# Side-chain swaps in a minibinder against an acyl-CoA thioesterase

The target was an acyl-CoA thioesterase from Bacteroidota, possibly a single domain of the full protein.

Target sequence: MKSHEIKIRIRYGETDQMGVVYHGNYTQYLEMGRIEWLRNLGISYRKMEEDGIMLPVISLSLNFKKSARYDDVVNVKTQLKKMPTAKIEFDYEITNENGEILTTANTILAFIDMRTNRPIRAPKFILDSL

The site centered on a target strand, with a helix and several loops nearby. All structures and binding effects described here were computed, and none were measured.

Starting minibinder, 92 residues: NDDDDPNAIVLEKVTFSNDKGDSVTVTGYIVGDVYRATRRHWINLSDDPDDKDDGMYQTVTRTWERSLPGAERSLAFALADMKATARELIAQ

The two are predicted to dock like this:
């Protein structure tokens, strides 16, 4: 299904003393990828919140295979896994400049009405963009 | 849940809870060739803390190939981080 790719240059502050990316920072890379995937459809989180809709992460899986280091450029590919329902699911693939897979990931997010804190179906404006 | 897998070796399992009916379980385990750390948060959405029919789960899972250098230390750090986060989530 629809995918989007971004490139991120690893900064020193994202690494440990050995220059290896601290694994907790990968969550931020997933978020950046997901945000840009939505923007590529003309959708922003701010617009969704103004419309009374939150999109919290309810499941996050990271599978670490190889390390990334300071000053590496990584490619984050974000791909919609299936048509959204009350949830939207993404698969991620993070690769280095040599095309080696460093990390794979998956997130599931729920569409939540901000007034009720209850799940709702994916908004029509998202479904129509797919 | 992977920790229900009969081949899983549970290294640590800790549950935190509050008076609002929320809970967070942090589990570290070995399954096959991987180390896995999971933080599962039950968010009670009802007004009654004893009502377990109205809520949702948020789950974070981190997995390392056991052959990855430093994987065991990464697991230990992730479990410590998840427990700290669990305490913060329950305190809210």
């Amino acid at each position: 299904m629809k995918s989007h790719e971004i490139k991120i240059r690893i900064r020193y502050g994202e690494t440990d003393q050995m220059g290896v990316v601290y694994h907790g920072n990968y969550t931020q890379y997933l978020e950046m990828g997901r945000i840009e995937w939505l923007r590529n459809l003309g959708i922003s989180y701010r617009k969704m919140e103004e419309d009374g809709i939150m999109l919290p992460v309810i499941s996050l899986s990271l599978n670490f295979k190889k390390s990334a280091r300071y000053d590496d450029v990584v490619n984050v590919k974000t791909q919609l896994k299936k048509m959204p329902t009350a949830k939207i699911e993404f698969d991620y693939e993070i690769t280095n400049e040599n095309g080696e897979i460093l990390t794979t990931a998956n997130t599931i997010l729920a569409f939540i009405d901000m007034r009720t804190n209850r799940p709702i179906r994916a908004p029509k404006f998202i479904l129509d963009s797919l | 849940n992977d920790d229900d897998d009969p081949n899983a070796i549970v290294l640590e399992k800790v549950t935190f809870s509050n008076d609002k009916g929320d809970s967070v379980t942090v589990t570290g385990y070995i399954v096959g060739d991987v180390y896995r750390a999971t933080r599962r948060h039950w968010i009670n959405l009802s007004d009654d803390p004893d009502d377990k029919d109205d809520g949702m789960y948020q789950t974070v899972t981190r997995t390392w190939e056991r052959s990855l250098p430093g994987a065991e230390r990464s697991l230990a750090f992730a479990l410590a981080d998840m427990k700290a986060t669990a305490r913060e989530l329950i305190a809210q």

Binder strand 4 paired with the target strand from I58 to F64, through backbone hydrogen bonds from binder T59, T61 and T63. Binder R62 and W64 lay against target H23 and F64, binder F77 met target Y22, and binder D54 formed a salt bridge with target R118. Each design was made from, and compared with, the best one so far, called the parent.

## 1. T59E and W64F

On binder strand 4, T59 had backbone bonds to target I58 and L60, and W64 rested against target H23 and F64. The T59E/W64F variant lost a great deal of predicted affinity and was dropped. No reliable bound structure emerged, so contacts could not explain the loss or assign it to either swap.

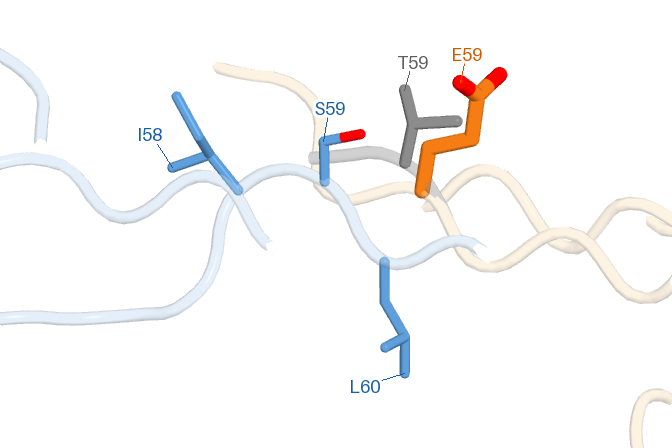
Binder T59E beside target I58, S59 and L60, with the old side chain gray, the new one orange and target residues blue. Throughout, dashed lines are the polar contacts of just the one model drawn; the text counts only contacts that most of the models share.

## 2. Q58M and F77R

Binder Q58, on strand 4, touched target I58 and hydrogen-bonded to the backbone of target V57, while F77, on helix 1, met target Y22. Here Q58M with F77R raised predicted binding, and both were carried forward. Methionine gave up the hydrogen bond but stayed on target I58, and arginine stayed on Y22. A nonpolar partner may suit isoleucine, and arginine can stack on aromatic rings, but neither swap was tested alone.

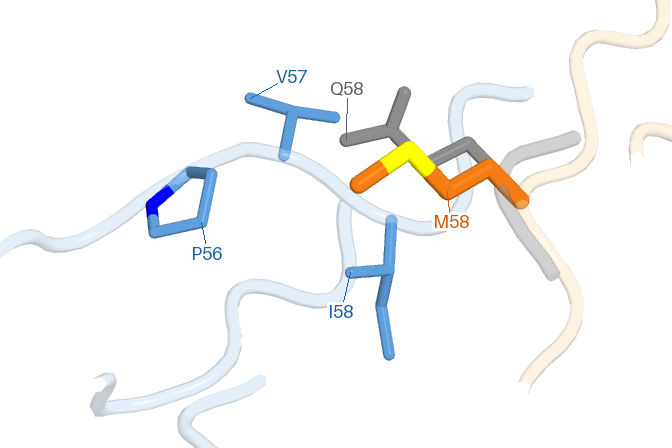
Binder Q58M beside target P56, V57 and I58.

## 3. D81M

Binder D81, on helix 1, hydrogen-bonded to target Y22. When D81M was modeled, it appeared to impair binding severely, and the parent stayed. The variant could not be placed reliably on the target. Methionine is a poor hydrogen-bond partner, so losing the link to the tyrosine was a plausible cause.

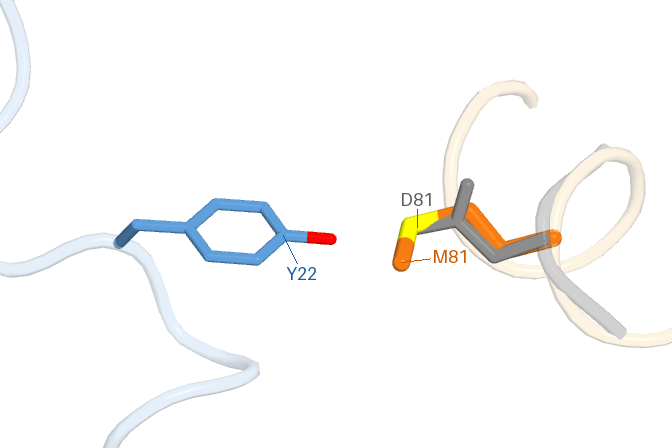
Binder D81M beside target Y22.

## 4. T59W

This swap put tryptophan at binder T59, whose backbone paired with target I58 and L60. The T59W variant lost much of its computed affinity and was set aside. With no dependable complex to inspect, I could only suspect that the large ring hindered strand pairing.

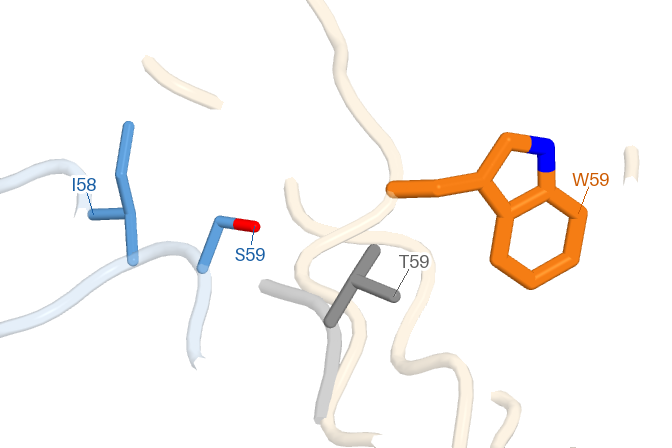
Binder T59W, overlaid on the parent's pose, beside target I58 and S59.

## 5. L45K

Binder L45, in a loop, leaned on target R118. Here L45K raised predicted binding and entered the parent. The lysine hydrogen-bonded to the backbone of target N117, suggesting that a long polar side chain suited this target loop better than leucine did.

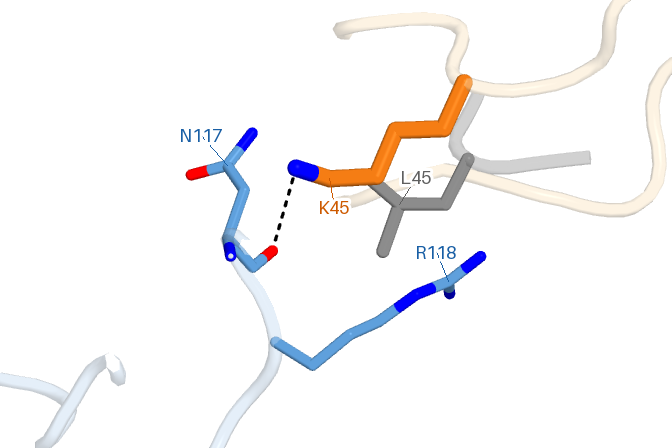
Binder L45K beside target N117 and R118.

## 6. T63F

Binder T63, on strand 4, made backbone bonds to target L62 and F64 and touched target N63. In the model, T63F appeared to impair binding greatly, so threonine stayed. Phenylalanine kept those contacts and also spread onto target S61 and L62. The contacts did not explain the loss, though threonine's preference for strands may have mattered.

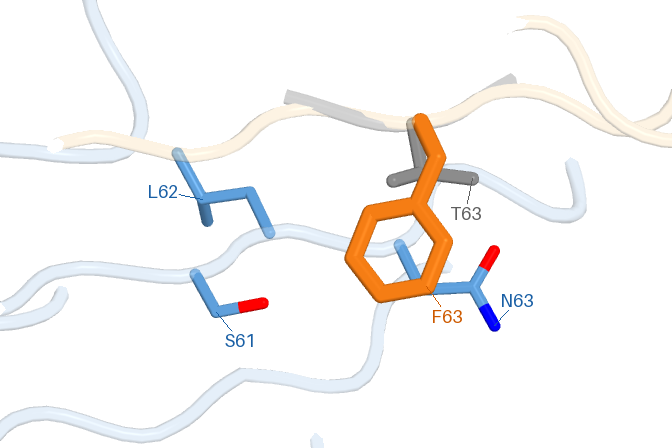
Binder T63F beside target S61, L62 and N63.

## 7. K45R and M58V

Binder K45 bonded to the backbone of target N117, while binder M58 now only grazed target V57 and I58. The K45R/M58V variant gained predicted affinity and became the parent. Arginine made light contact with target N117 and P119, and valine settled against target I58. A compact, strand-favoring valine could explain the gain, but the two effects were not separated.

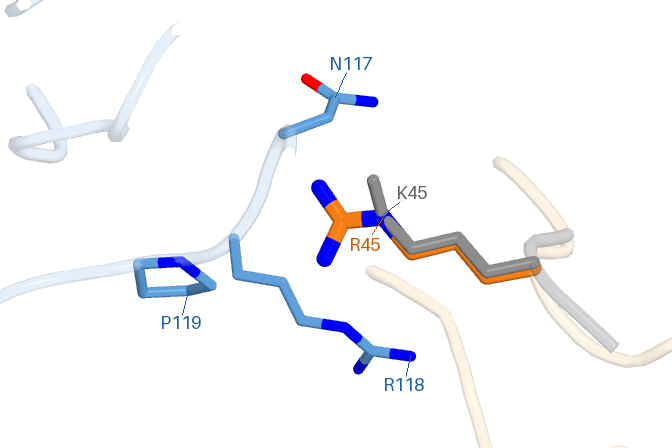
Binder K45R beside target N117, R118 and P119.

## 8. E65P

Binder E65, on strand 4, had a backbone bond to target F64 and lay against target K65 in a salt bridge. Here E65P kept computed binding about steady, and the parent was retained. Proline only brushed target F64, and binder L68 left target F64 and K66. New contacts may have compensated: binder R62 reached target L62, and binder S74 made a backbone hydrogen bond to target H23.

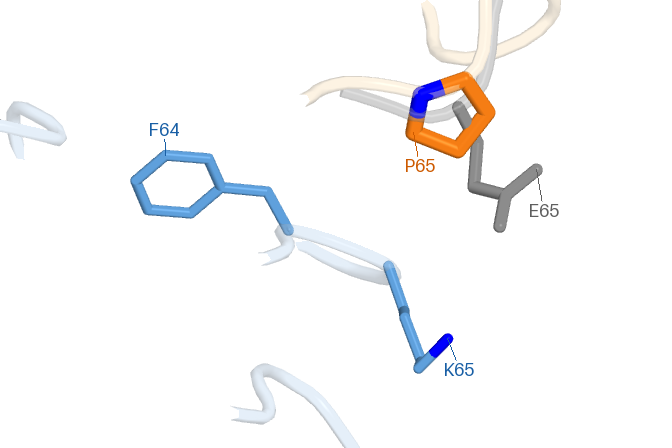
Binder E65P beside target F64 and K65.

## 9. A78E

Binder A78, on helix 1, just reached target H23. Modeling A78E indicated badly impaired binding, and it was not kept. Glutamate pressed against the histidine and hydrogen-bonded to it, while binder R62 left H23 for target T27 and binder T63 gained a bond to target N63. The larger side chain probably disturbed a better arrangement around H23.

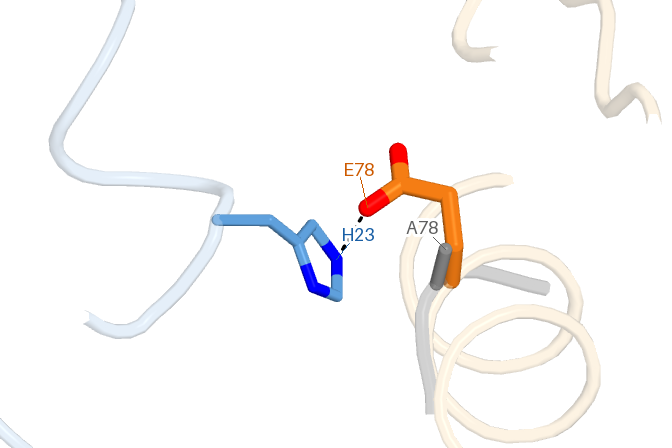
Binder A78E beside target H23.

## 10. R77I and A78Y

On binder helix 1, R77 lay against target Y22 and A78 skimmed target H23. The R77I/A78Y variant suffered a large loss of predicted affinity and was discarded. Isoleucine found no lasting contact, while tyrosine covered target H23 and G24 and bonded to the G24 backbone. Binder R62 again moved from target H23 to T27, and binder W64 traded its packing against H23 for a hydrogen bond. Crowding, the lost Y22 contact or both could have been responsible.

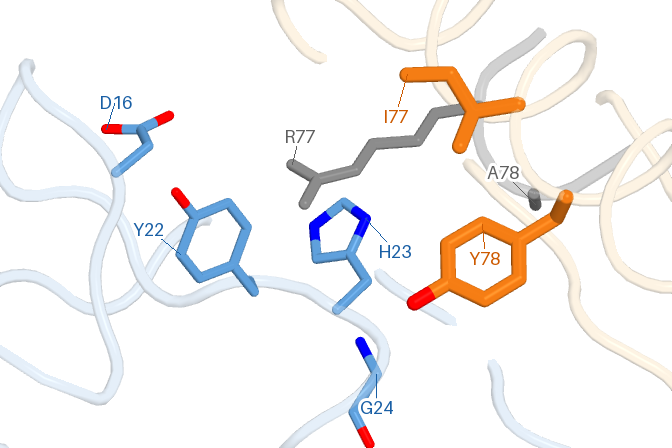
Binder A78Y and R77I beside target D16, Y22, H23 and G24.

## 11. T59W

Tryptophan was tried again in the newer parent, where binder T59 still paired with target I58 and L60. Here T59W lowered predicted binding, and threonine remained. This time the backbone bonds held, the ring touched target S59, and binder R62 reached target L62. These contacts offered no clear reason for the loss.

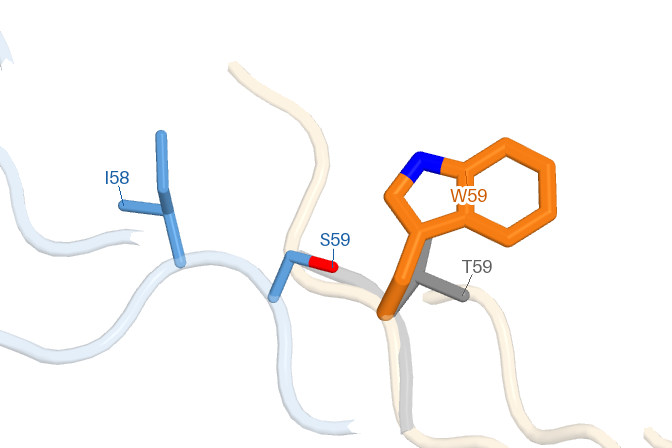
Binder T59W beside target I58 and S59.

## 12. K13E and V58K

Binder K13, on strand 1, had no consistent target contact, and binder V58 sat against target I58. Modeled together, K13E and V58K appeared to impair binding sharply, and neither was kept. Glutamate likewise found no partner, while the new lysine still touched target I58. Placing a charge against that nonpolar side chain may have been costly, although K13E could also have contributed.

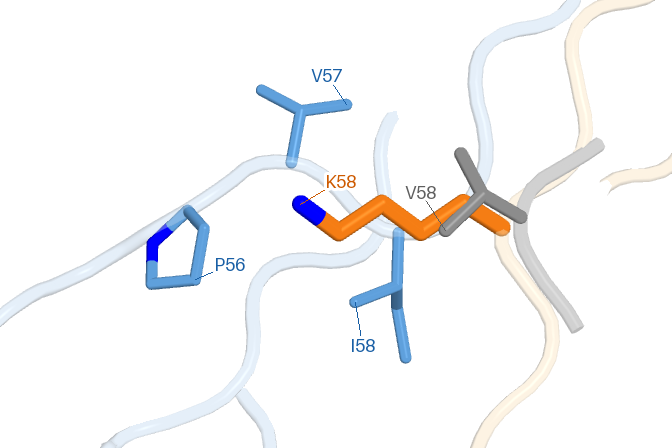
Binder V58K beside target P56, V57 and I58.

## 13. S74E

Binder S74, on helix 1, lightly touched target H23. The S74E variant roughly kept its predicted affinity and did not replace the parent. Glutamate lay more fully against H23 but approached target D16, so charge repulsion may have canceled the better packing.

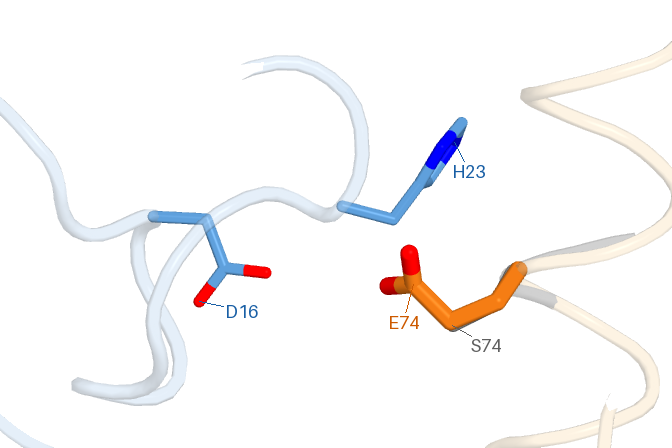
Binder S74E beside target D16 and H23.

## 14. R62L

Binder R62, on strand 4, rested on target H23 and F64 and hydrogen-bonded to the histidine. Here R62L raised computed binding and was carried forward. Leucine lost the hydrogen bond but nestled among target H23, L62 and F64. This largely nonpolar patch probably suited a hydrophobic side chain better than a charged one.

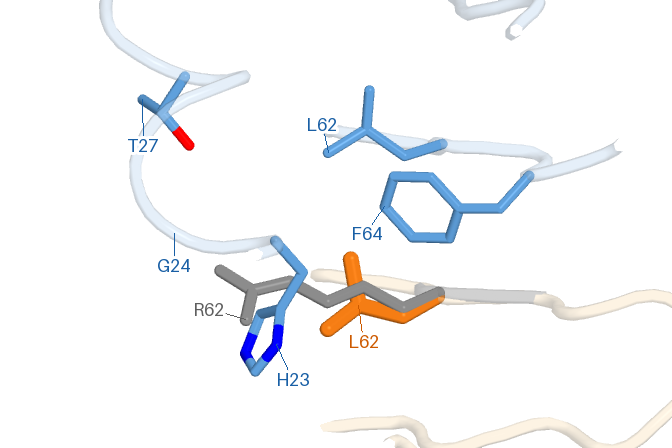
Binder R62L beside target H23, G24, T27, L62 and F64.

## 15. V58W and A78T

Binder V58 contacted target I58, and binder A78 grazed target H23. The model of V58W with A78T pointed to impaired binding, so the parent stood. Tryptophan stayed on target I58, threonine hydrogen-bonded to target H23, and binder T63 bonded to target N63. Extra bulk at either position may have outweighed the new bonds.

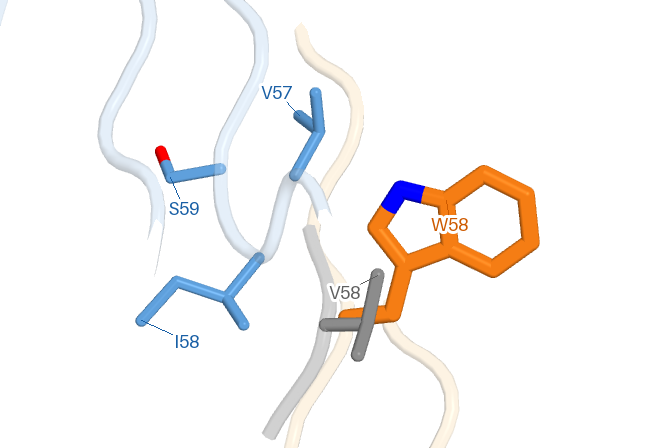
Binder V58W beside target V57, I58 and S59.

## 16. T59N and E65P

Binder T59 paired with target I58 and L60, while binder E65 paired with target F64 and formed a salt bridge with target K65. The T59N/E65P variant kept about the same predicted affinity and was not adopted. Asparagine preserved the backbone bonds. Proline lost both polar links but rested on target F64, which binder L68 no longer touched. Position 59 seemed to tolerate a modest, neutral replacement.

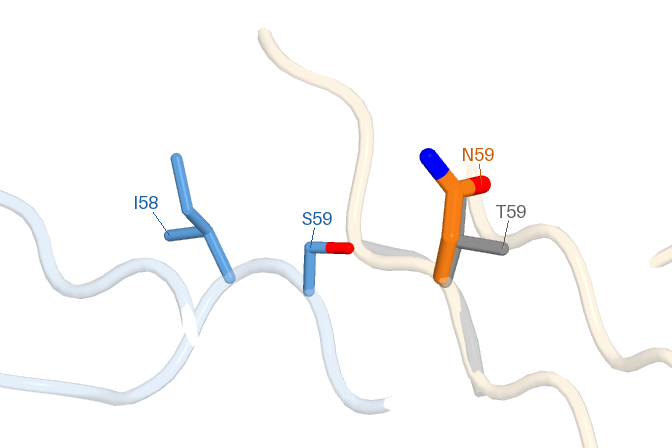
Binder T59N beside target I58 and S59.

## The final design and what the predictions favor

Design 14 was the best overall, with far better predicted binding than the start and a confidently modeled interface. It carried L45R, Q58V, R62L and F77R.

Final sequence: NDDDDPNAIVLEKVTFSNDKGDSVTVTGYIVGDVYRATRRHWINRSDDPDDKDDGMYVTVTLTWERSLPGAERSLARALADMKATARELIAQ

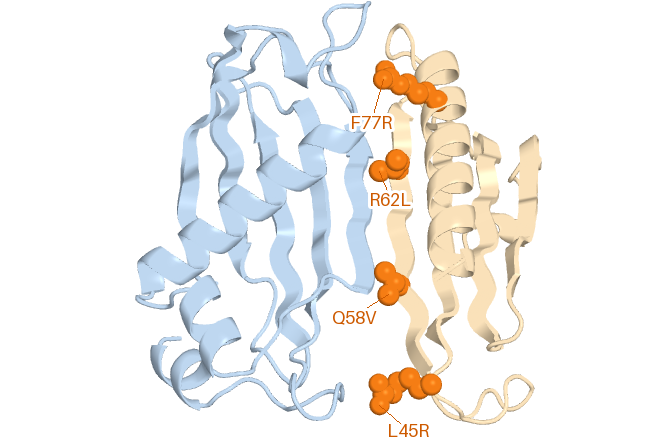
The final complex, with the target pale blue, the binder pale orange and side chains that differ from the start as orange spheres.

The predictions favored a binder strand paired with target I58 to F64 through binder positions 59, 61 and 63. Threonine served at all three, and asparagine appeared acceptable at 59. Nonpolar side chains alternated with them: binder V58 on target I58, V60 on target L60, and L62 and W64 around target H23 and F64. Of these, only leucine at 62 was supported by a single swap.

Around that strand, the favored designs held target Y22 with binder R77 and a hydrogen bond from D81. They met the target loop at N117 and R118 with binder D54 and a long polar residue at 45. Binder positions 65 and 74 tolerated the swaps tried.

The predictions argued against large aromatics at binder 59 or 63, methionine at 81, and enlarging the alanine at 78. Paired swaps also cast doubt on lysine or tryptophan at 58. Extra contacts alone were a poor guide, since several designs gained them while losing predicted affinity.